# Swap by swap: a 66-residue minibinder against a Bacillaceae N-acetyltransferase domain

The target is an N-acetyltransferase domain-containing protein from Bacillaceae, possibly just one domain of it. The structures here are computer models, and every verdict on binding comes from a predicted interface score, not a measurement.

Target sequence: MNLIKRSSLKEMNPSQLELVLAWRNQFFVRSVMYQDEEITFEQHHKWFAGIQADHTKQVKVFYFDDQPMGVVQISLDEQNKRAEWGFYIGEPQAPRGIGKLMGYLAIEYIFQQLSVRKLCAEVLSINAKSVHYHKKLGFQVEGNLKGHILKENQSVDVILMSLFPKDWNEKRVDILKQIEGRII

Starting design: MKYRLSKVHESEKYAIYQSEDILFQLVERRNEKGEFVPLMAFLNGKELELTAEQIEEYIRENFEVE

Predicted starting complex, target first:
Amino acid sequence: MNLIKRSSLKEMNPSQLELVLAWRNQFFVRSVMYQDEEITFEQHHKWFAGIQADHTKQVKVFYFDDQPMGVVQISLDEQNKRAEWGFYIGEPQAPRGIGKLMGYLAIEYIFQQLSVRKLCAEVLSINAKSVHYHKKLGFQVEGNLKGHILKENQSVDVILMSLFPKDWNEKRVDILKQIEGRII
Amino acid sequence: MKYRLSKVHESEKYAIYQSEDILFQLVERRNEKGEFVPLMAFLNGKELELTAEQIEEYIRENFEVE
């Protein structure tokens, strides 16, 4: 089974705005975001228009077997050759484990085509699945921003995680094998 | 001289136009009568603070709609 050939990352286009909005507004997605309120189409389009005007921002849609499954957002700090990313699987019927395949493709793209020296993630402390997910992809915790955000009048920590190309290159083959063993 | 503006998406609720010449988007929303009415316009990623009527005039003055 060649999972890489069955998958792709493509630029988000206007025809997908309503689909992606519906994904983003699902409770299991929005409840672990900085903003957990439902987003209007107007807010969503404003975000998309801003991405199109900012060459340091990219939004990709992840496909598996030609079906859109999730979103990857990438922000570049060109001066420091550093990227930040965020993502989610939006499709409710997505195969189990597909998120790690999305992450693998995105990290490969980020390190190989964007030439960054450091990939950063900010993960809400309440999102234990995302912390575990990042660790499985080789990320390491590098900090904790205590009480950094308010959600429903509760303070929530933000965990800072990072991945470097050298560590990725050492681990990527084993990570892909683990992914291939879990997606059927 | 006017810039080109083309529809790039239409759904039951929204129509989206983009220019090929400058970074500009027009978003229309279908009203209860089934007519698309301007909702938002963006120039270089920033929303123009215009009413629907002002957006219509802005389009008329600056674009040829294809």

The starting design lays a four-stranded face against helical parts of the target. On strand 1, the binder's Val8 and His9 sit on the target's Pro14, and His9 also hydrogen-bonds to the target's Glu18, as does the binder's Ser11 in the next loop. On strand 2, Tyr14 lies against the target's Glu18 and Phe41, with Ile16 on Pro14. Strand 3 brings Leu23 to the target's Gln52 and Ala53, Gln25 and Val27 to His45, and Arg29 to a salt bridge with Glu42. Strand 4 adds Leu39, Met40 and Phe42, which cover the target's Glu42, His45, Lys46 and Ala49. Each trial below makes one swap in the current lead, which at first is this design.

Trial 1. The swap is phenylalanine 42 to serine, on strand 4. It brings a predicted loss, so the lead stays as it is. Phe42 rests on the target's His45, Lys46 and Ala49; Ser42 only grazes His45 and Ala49. The binder's Gln25 gains a hydrogen bond to His45 and Val27 reaches Phe41, but neither makes up the difference. The likely reason is size: serine is too small to cover what the aromatic ring covered.

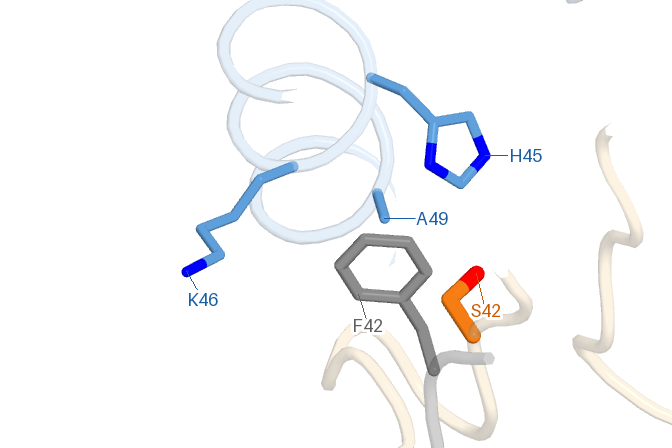
Phenylalanine 42 to serine, old side chain gray and new one orange, with the target's His45, Lys46 and Ala49 in blue. Only one of the repeated predictions is pictured each time, with dashes for its possible hydrogen bonds; the description keeps to bonds found in a majority of the models.

Trial 2. Next is glutamate 47 to methionine, in a loop at the edge of the interface. Computed binding goes down sharply, and the lead is kept. Glu47 has only a marginal contact with the target's Lys46, and Met47 has none that lasts. The binder's Leu23 also loses its contact with Gln52. Glutamate's negative charge probably suits the nearby lysine, and methionine has no charge to offer.

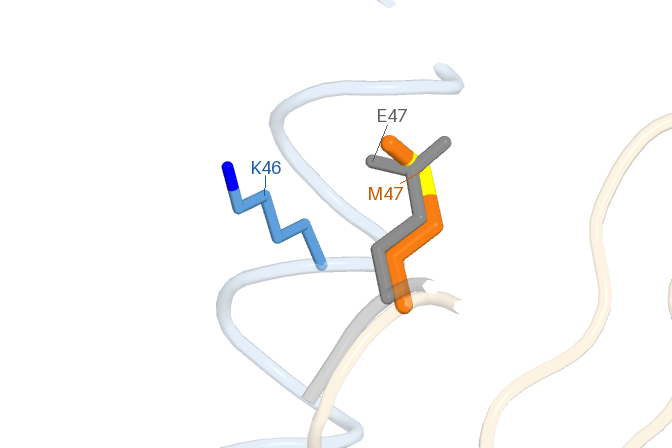
Glutamate 47 to methionine, shown with the target's Lys46.

Trial 3. Here the swap is valine 27 to histidine, on strand 3. The modelled interface deteriorates, and valine stays. His27 still touches the target's His45 and adds a hydrogen bond to it, while the binder's Tyr14 picks up Leu17, His45 and a hydrogen bond to the backbone of Pro14. Against that, His9 loses its bond to the target's Glu18, Leu23 loses Gln52 and Phe42 loses His45. The larger, more polar side chain may disturb its neighbors more than its new bond repays.

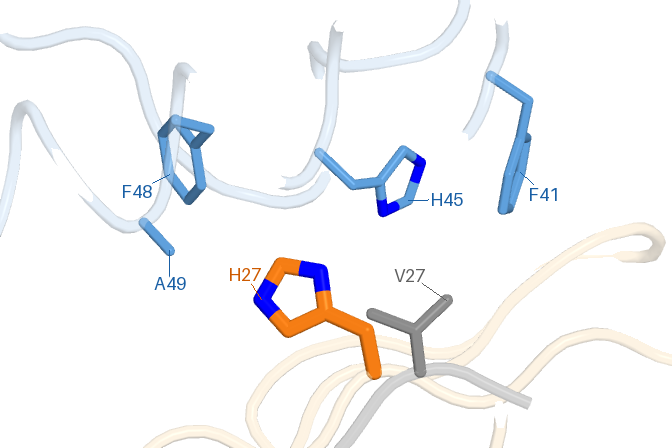
Valine 27 to histidine, shown with the target's Phe41, His45, Phe48 and Ala49.

Trial 4. This swap is tyrosine 14 to leucine, on strand 2. It is expected to be a weaker binder, so tyrosine remains in the lead. Leu14 keeps contact with the target's Glu18 and Phe41, and the binder's Val27 and Met40 both gain Phe41. The contact list therefore doesn't account for the loss. One possibility is that leucine, lacking an aromatic ring and a hydroxyl, makes a poorer contact with the same two residues.

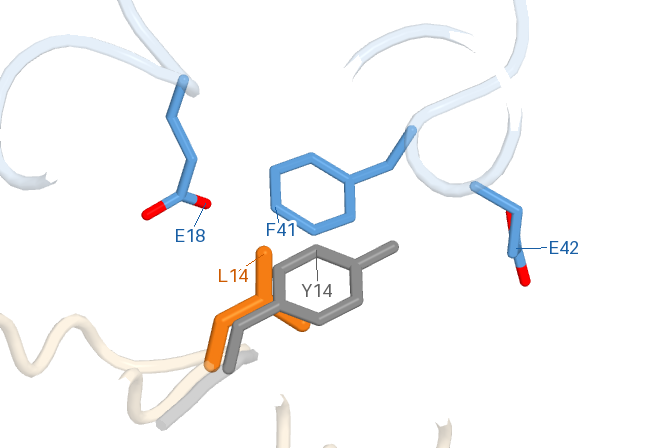
Tyrosine 14 to leucine, shown with the target's Glu18, Phe41 and Glu42.

Trial 5. The swap is serine 11 to glutamate, in the loop after strand 1. It is expected to reduce affinity by a wide margin, and the lead doesn't change. Ser11 hydrogen-bonds to the target's Glu18; Glu11 instead sets a second negative charge beside it. The binder's His9 loses its own bond to Glu18 and Tyr14 its contact there, while Gln25 gains Ala49. Repulsion between like charges is the probable cause.

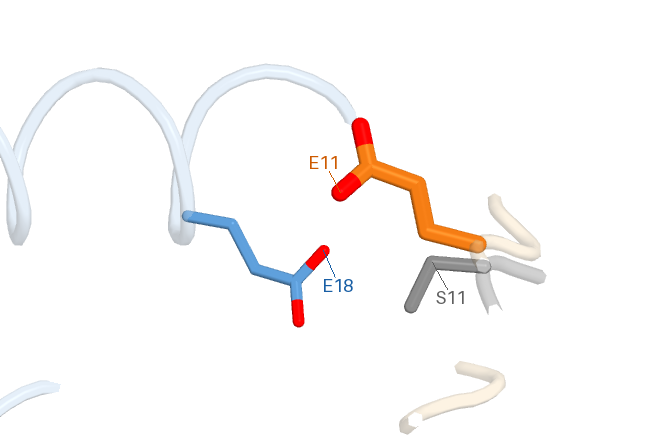
Serine 11 to glutamate, shown with the target's Glu18.

Trial 6. Now leucine 23 becomes tyrosine, on strand 3. The result is a large predicted loss, and leucine is retained. Leu23 touches the target's Gln52 and Ala53, but Tyr23 holds on to Ala53 alone. The binder's Gln25 gains a hydrogen bond to His45 and contact with Ala49, without rescuing the design. Tyrosine is probably too bulky for this spot.

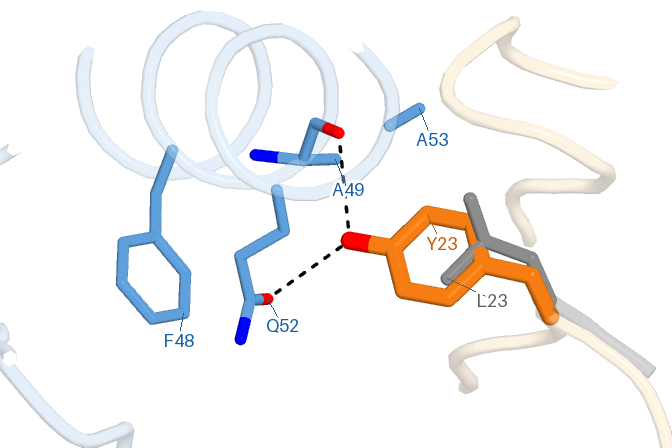
Leucine 23 to tyrosine, shown with the target's Phe48, Ala49, Gln52 and Ala53.

Trial 7. The same position is tested again, with leucine 23 to proline. Computed binding again goes down a long way, and the lead stands. Pro23 keeps no lasting contact with the target, so both Gln52 and Ala53 are lost, and the binder's Gln25 gains only Ala49. Proline is smaller than leucine and probably can't reach as far.

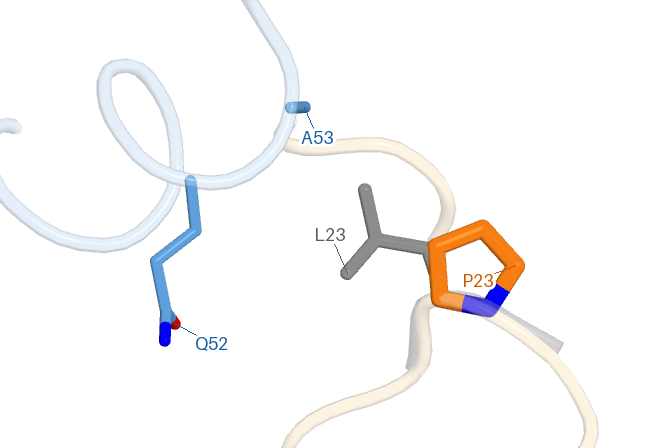
Leucine 23 to proline, shown with the target's Gln52 and Ala53.

Trial 8. The swap is histidine 9 to serine, on strand 1. The modelled interface improves, and Ser9 is carried forward in a new current lead. Ser9 still sits on the target's Pro14 and Ser15, but the hydrogen bond from His9 to Glu18 is gone. On contacts alone this should look like a step back, so they don't explain the gain.

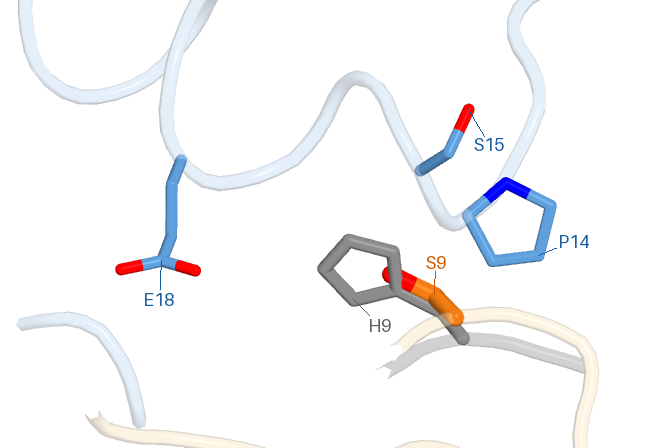
Histidine 9 to serine, shown with the target's Pro14, Ser15 and Glu18.

Trial 9. On the Ser9 background, isoleucine 16 is changed to aspartate, on strand 2. The variant is expected to be a much weaker binder, and the lead is unchanged. Ile16 rests on the target's Pro14. With Asp16 the model gives no trustworthy placement of the binder, so there are no new contacts to read. A charged side chain is probably a poor replacement for a greasy one beside a proline.

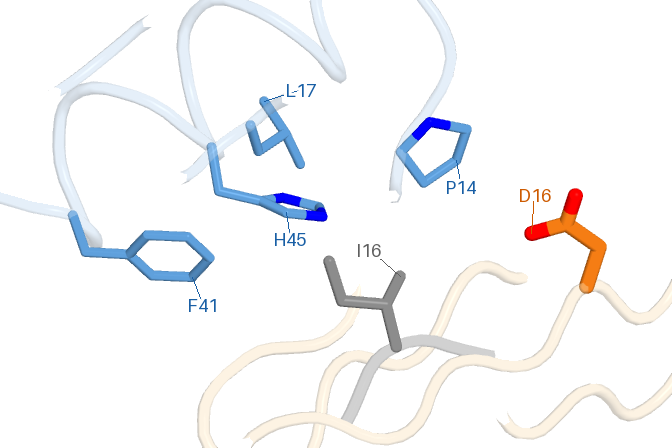
Isoleucine 16 to aspartate, with the variant laid onto the earlier design's pose, near the target's Pro14, Leu17, Phe41 and His45.

Trial 10. This swap is glycine 45 to leucine, in a loop. It carries a heavy predicted loss, so glycine stays. Gly45 is only just in reach of the target's Ala49, Gly50 and Ala53, whereas Leu45 sits firmly on Gln52 and Ala53. Those are the residues Leu23 was covering, and Leu23 loses both. The binder's Ile22, Gln25 and Val27 each gain a contact, yet the total is worse. The added bulk probably crowds out Leu23.

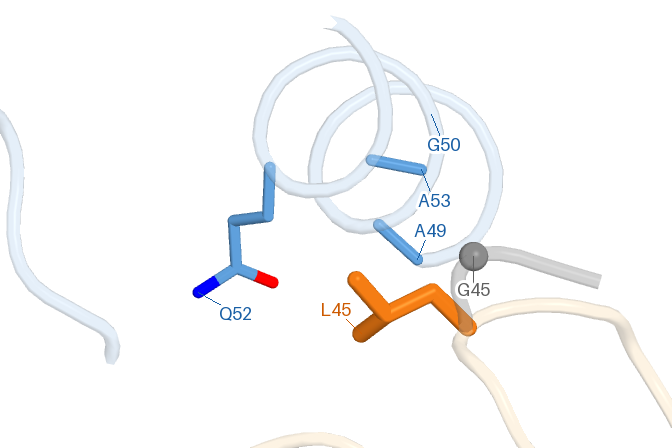
Glycine 45 to leucine, shown with the target's Ala49, Gly50, Gln52 and Ala53.

Trial 11. Here glutamine 25 becomes glutamate, on strand 3. Predicted affinity falls steeply, and the lead keeps its glutamine. In the starting design Gln25 touches the target's His45 and hydrogen-bonds to Gln52. With Glu25 the model can't settle on a reliable pose, so the contacts can't show why. The two side chains are close in size, which makes the new negative charge the likely problem.

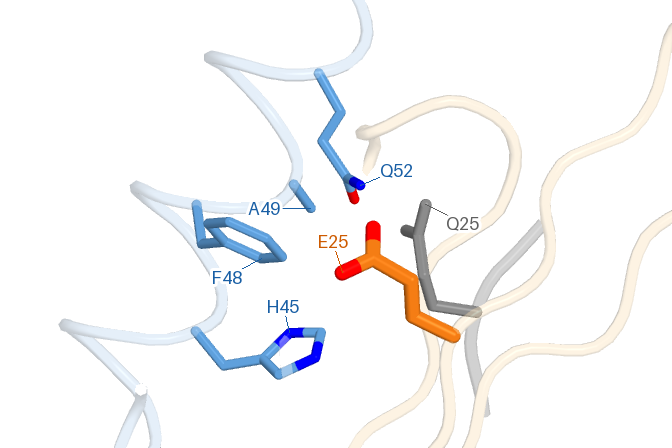
Glutamine 25 to glutamate, with the variant laid onto the earlier design's pose, near the target's His45, Phe48, Ala49 and Gln52.

Trial 12. Position 14 returns, this time with tyrosine to serine. The modelled interface deteriorates badly, and tyrosine stays. Ser14 has no lasting contact with the target, giving up both Glu18 and Phe41. The binder shifts on the surface, and Gln25 loses His45. Serine is probably too small to fill tyrosine's place; leucine, which kept those contacts in Trial 4, brought a less severe loss.

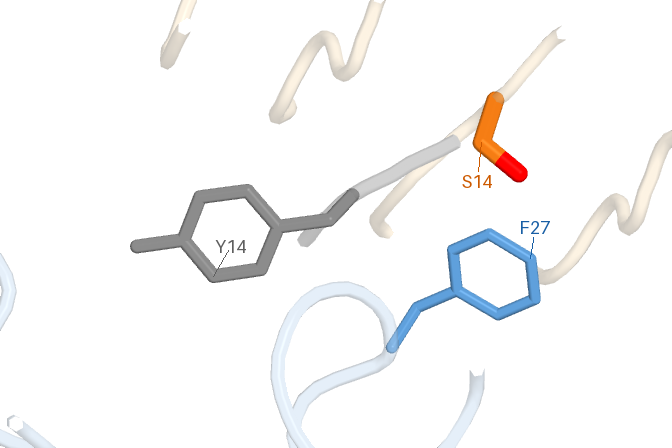
Tyrosine 14 to serine, with the old binder laid onto the new pose, near the target's Phe27.

Trial 13. The swap is glutamine 18 to glutamate, at the strand 2 end of the binder. It yields a predicted gain, and Glu18 joins Ser9 in the new current lead. The old Gln18 brushes the target's Pro14, Phe48 and Gln52, and the new Glu18 touches nothing for long. Instead the whole binder shifts: its Ser6 now meets Pro14 and Ser15, and Val8 moves from Pro14 to Leu17. Ser9 loses Ser15, and Ser11 loses its bond to the target's own Glu18. The gain comes with a new pose, and the contacts don't show why that pose is better.

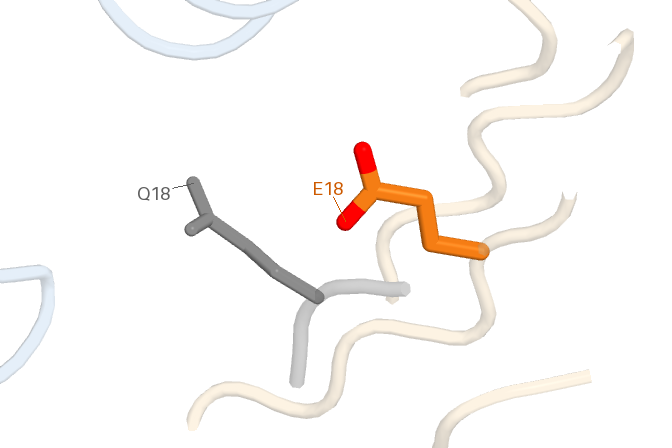
Glutamine 18 to glutamate, with the old binder laid onto the new pose; no target residue is close enough to be drawn.

Trial 14. In the shifted pose, valine 8 is changed to phenylalanine, on strand 1. It is expected to weaken binding greatly, so valine holds its place. Val8 sits on the target's Leu17 and Glu18, but Phe8 keeps neither contact. The binder's Ser6 loses Ser15, and its Glu12 ends up near the target's Glu18, like charge facing like. The ring is probably too large for the space valine fills.

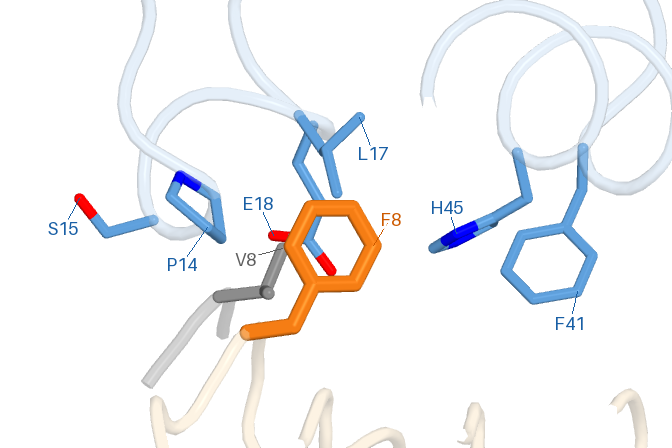
Valine 8 to phenylalanine, shown with the target's Pro14, Ser15, Leu17, Glu18, Phe41 and His45.

Trial 15. A milder change follows at the same position, valine 8 to leucine. The predicted loss is large here too, and the lead is unchanged. Leu8 has no lasting contact with the target, and the binder adopts a different pose altogether. Even this modest increase in size may be more than the spot tolerates.

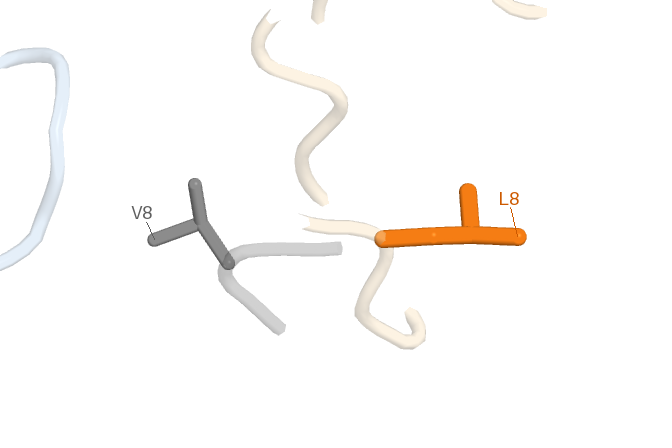
Valine 8 to leucine, with the old binder laid onto the new pose; no target residue is close enough to be drawn.

Trial 16. The last swap is arginine 4 to asparagine, on strand 1. Computed binding goes down, and arginine is kept. Neither side chain has a lasting contact with the target, but the pose moves: Val8 and Ser9 return to Pro14, Ser9 regains Ser15, and Ser6 loses both of those residues. The contacts show that shift without saying what drives it.

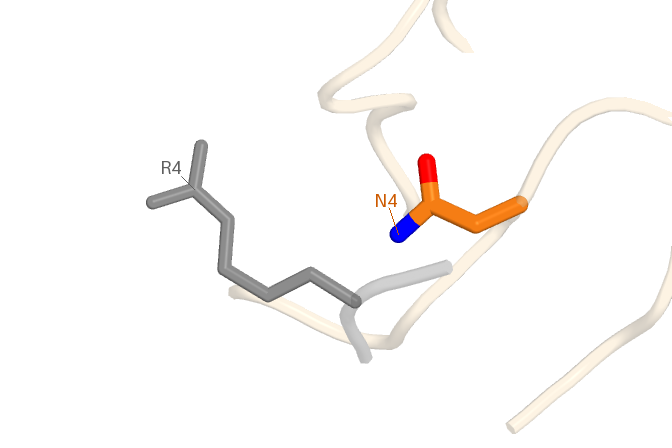
Arginine 4 to asparagine, with the old binder laid onto the new pose; no target residue is close enough to be drawn.

The overall best is the lead from Trial 13, the starting design with histidine 9 to serine and glutamine 18 to glutamate. It is predicted to bind more strongly than the start.

Final design: MKYRLSKVSESEKYAIYESEDILFQLVERRNEKGEFVPLMAFLNGKELELTAEQIEEYIRENFEVE

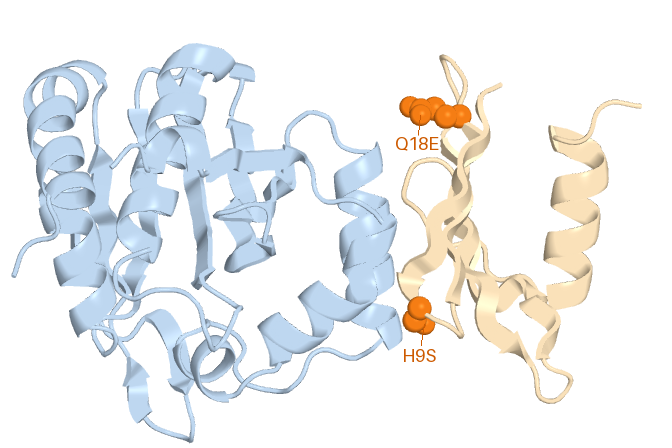
The whole final complex, target pale blue and binder pale orange, with the side chains that differ from the start as orange spheres.

What does this target want from a binder? The predictions favor a mostly greasy face over its Pro14, Leu17, Phe41, His45 and Ala49, with polar and charged groups placed carefully around it. In the final model, the binder's Tyr14 spans Pro14, Leu17, His45 and Phe48, and Phe42 covers His45, Lys46 and Ala49. Keep both aromatic: serine fails at each, and leucine fails at 14 as well.

Size matters as much as greasiness. Position 8 favors valine over leucine or phenylalanine, and position 23 favors leucine over tyrosine or proline. Position 27 prefers valine to histidine, position 16 prefers isoleucine to aspartate, and position 45 is best left as glycine.

Charge should follow the target's own. A glutamate at 47 suits Lys46, and the final model shows a salt bridge there. Avoid a glutamate at 11, close to the target's Glu18, and at 25, where neutral glutamine does better. The two gains, serine at 9 and glutamate at 18, are worth keeping, but their contacts don't explain them, so they are weak grounds for a general rule. Arginine 4 is a reminder that a residue far from the target can still affect the predicted pose.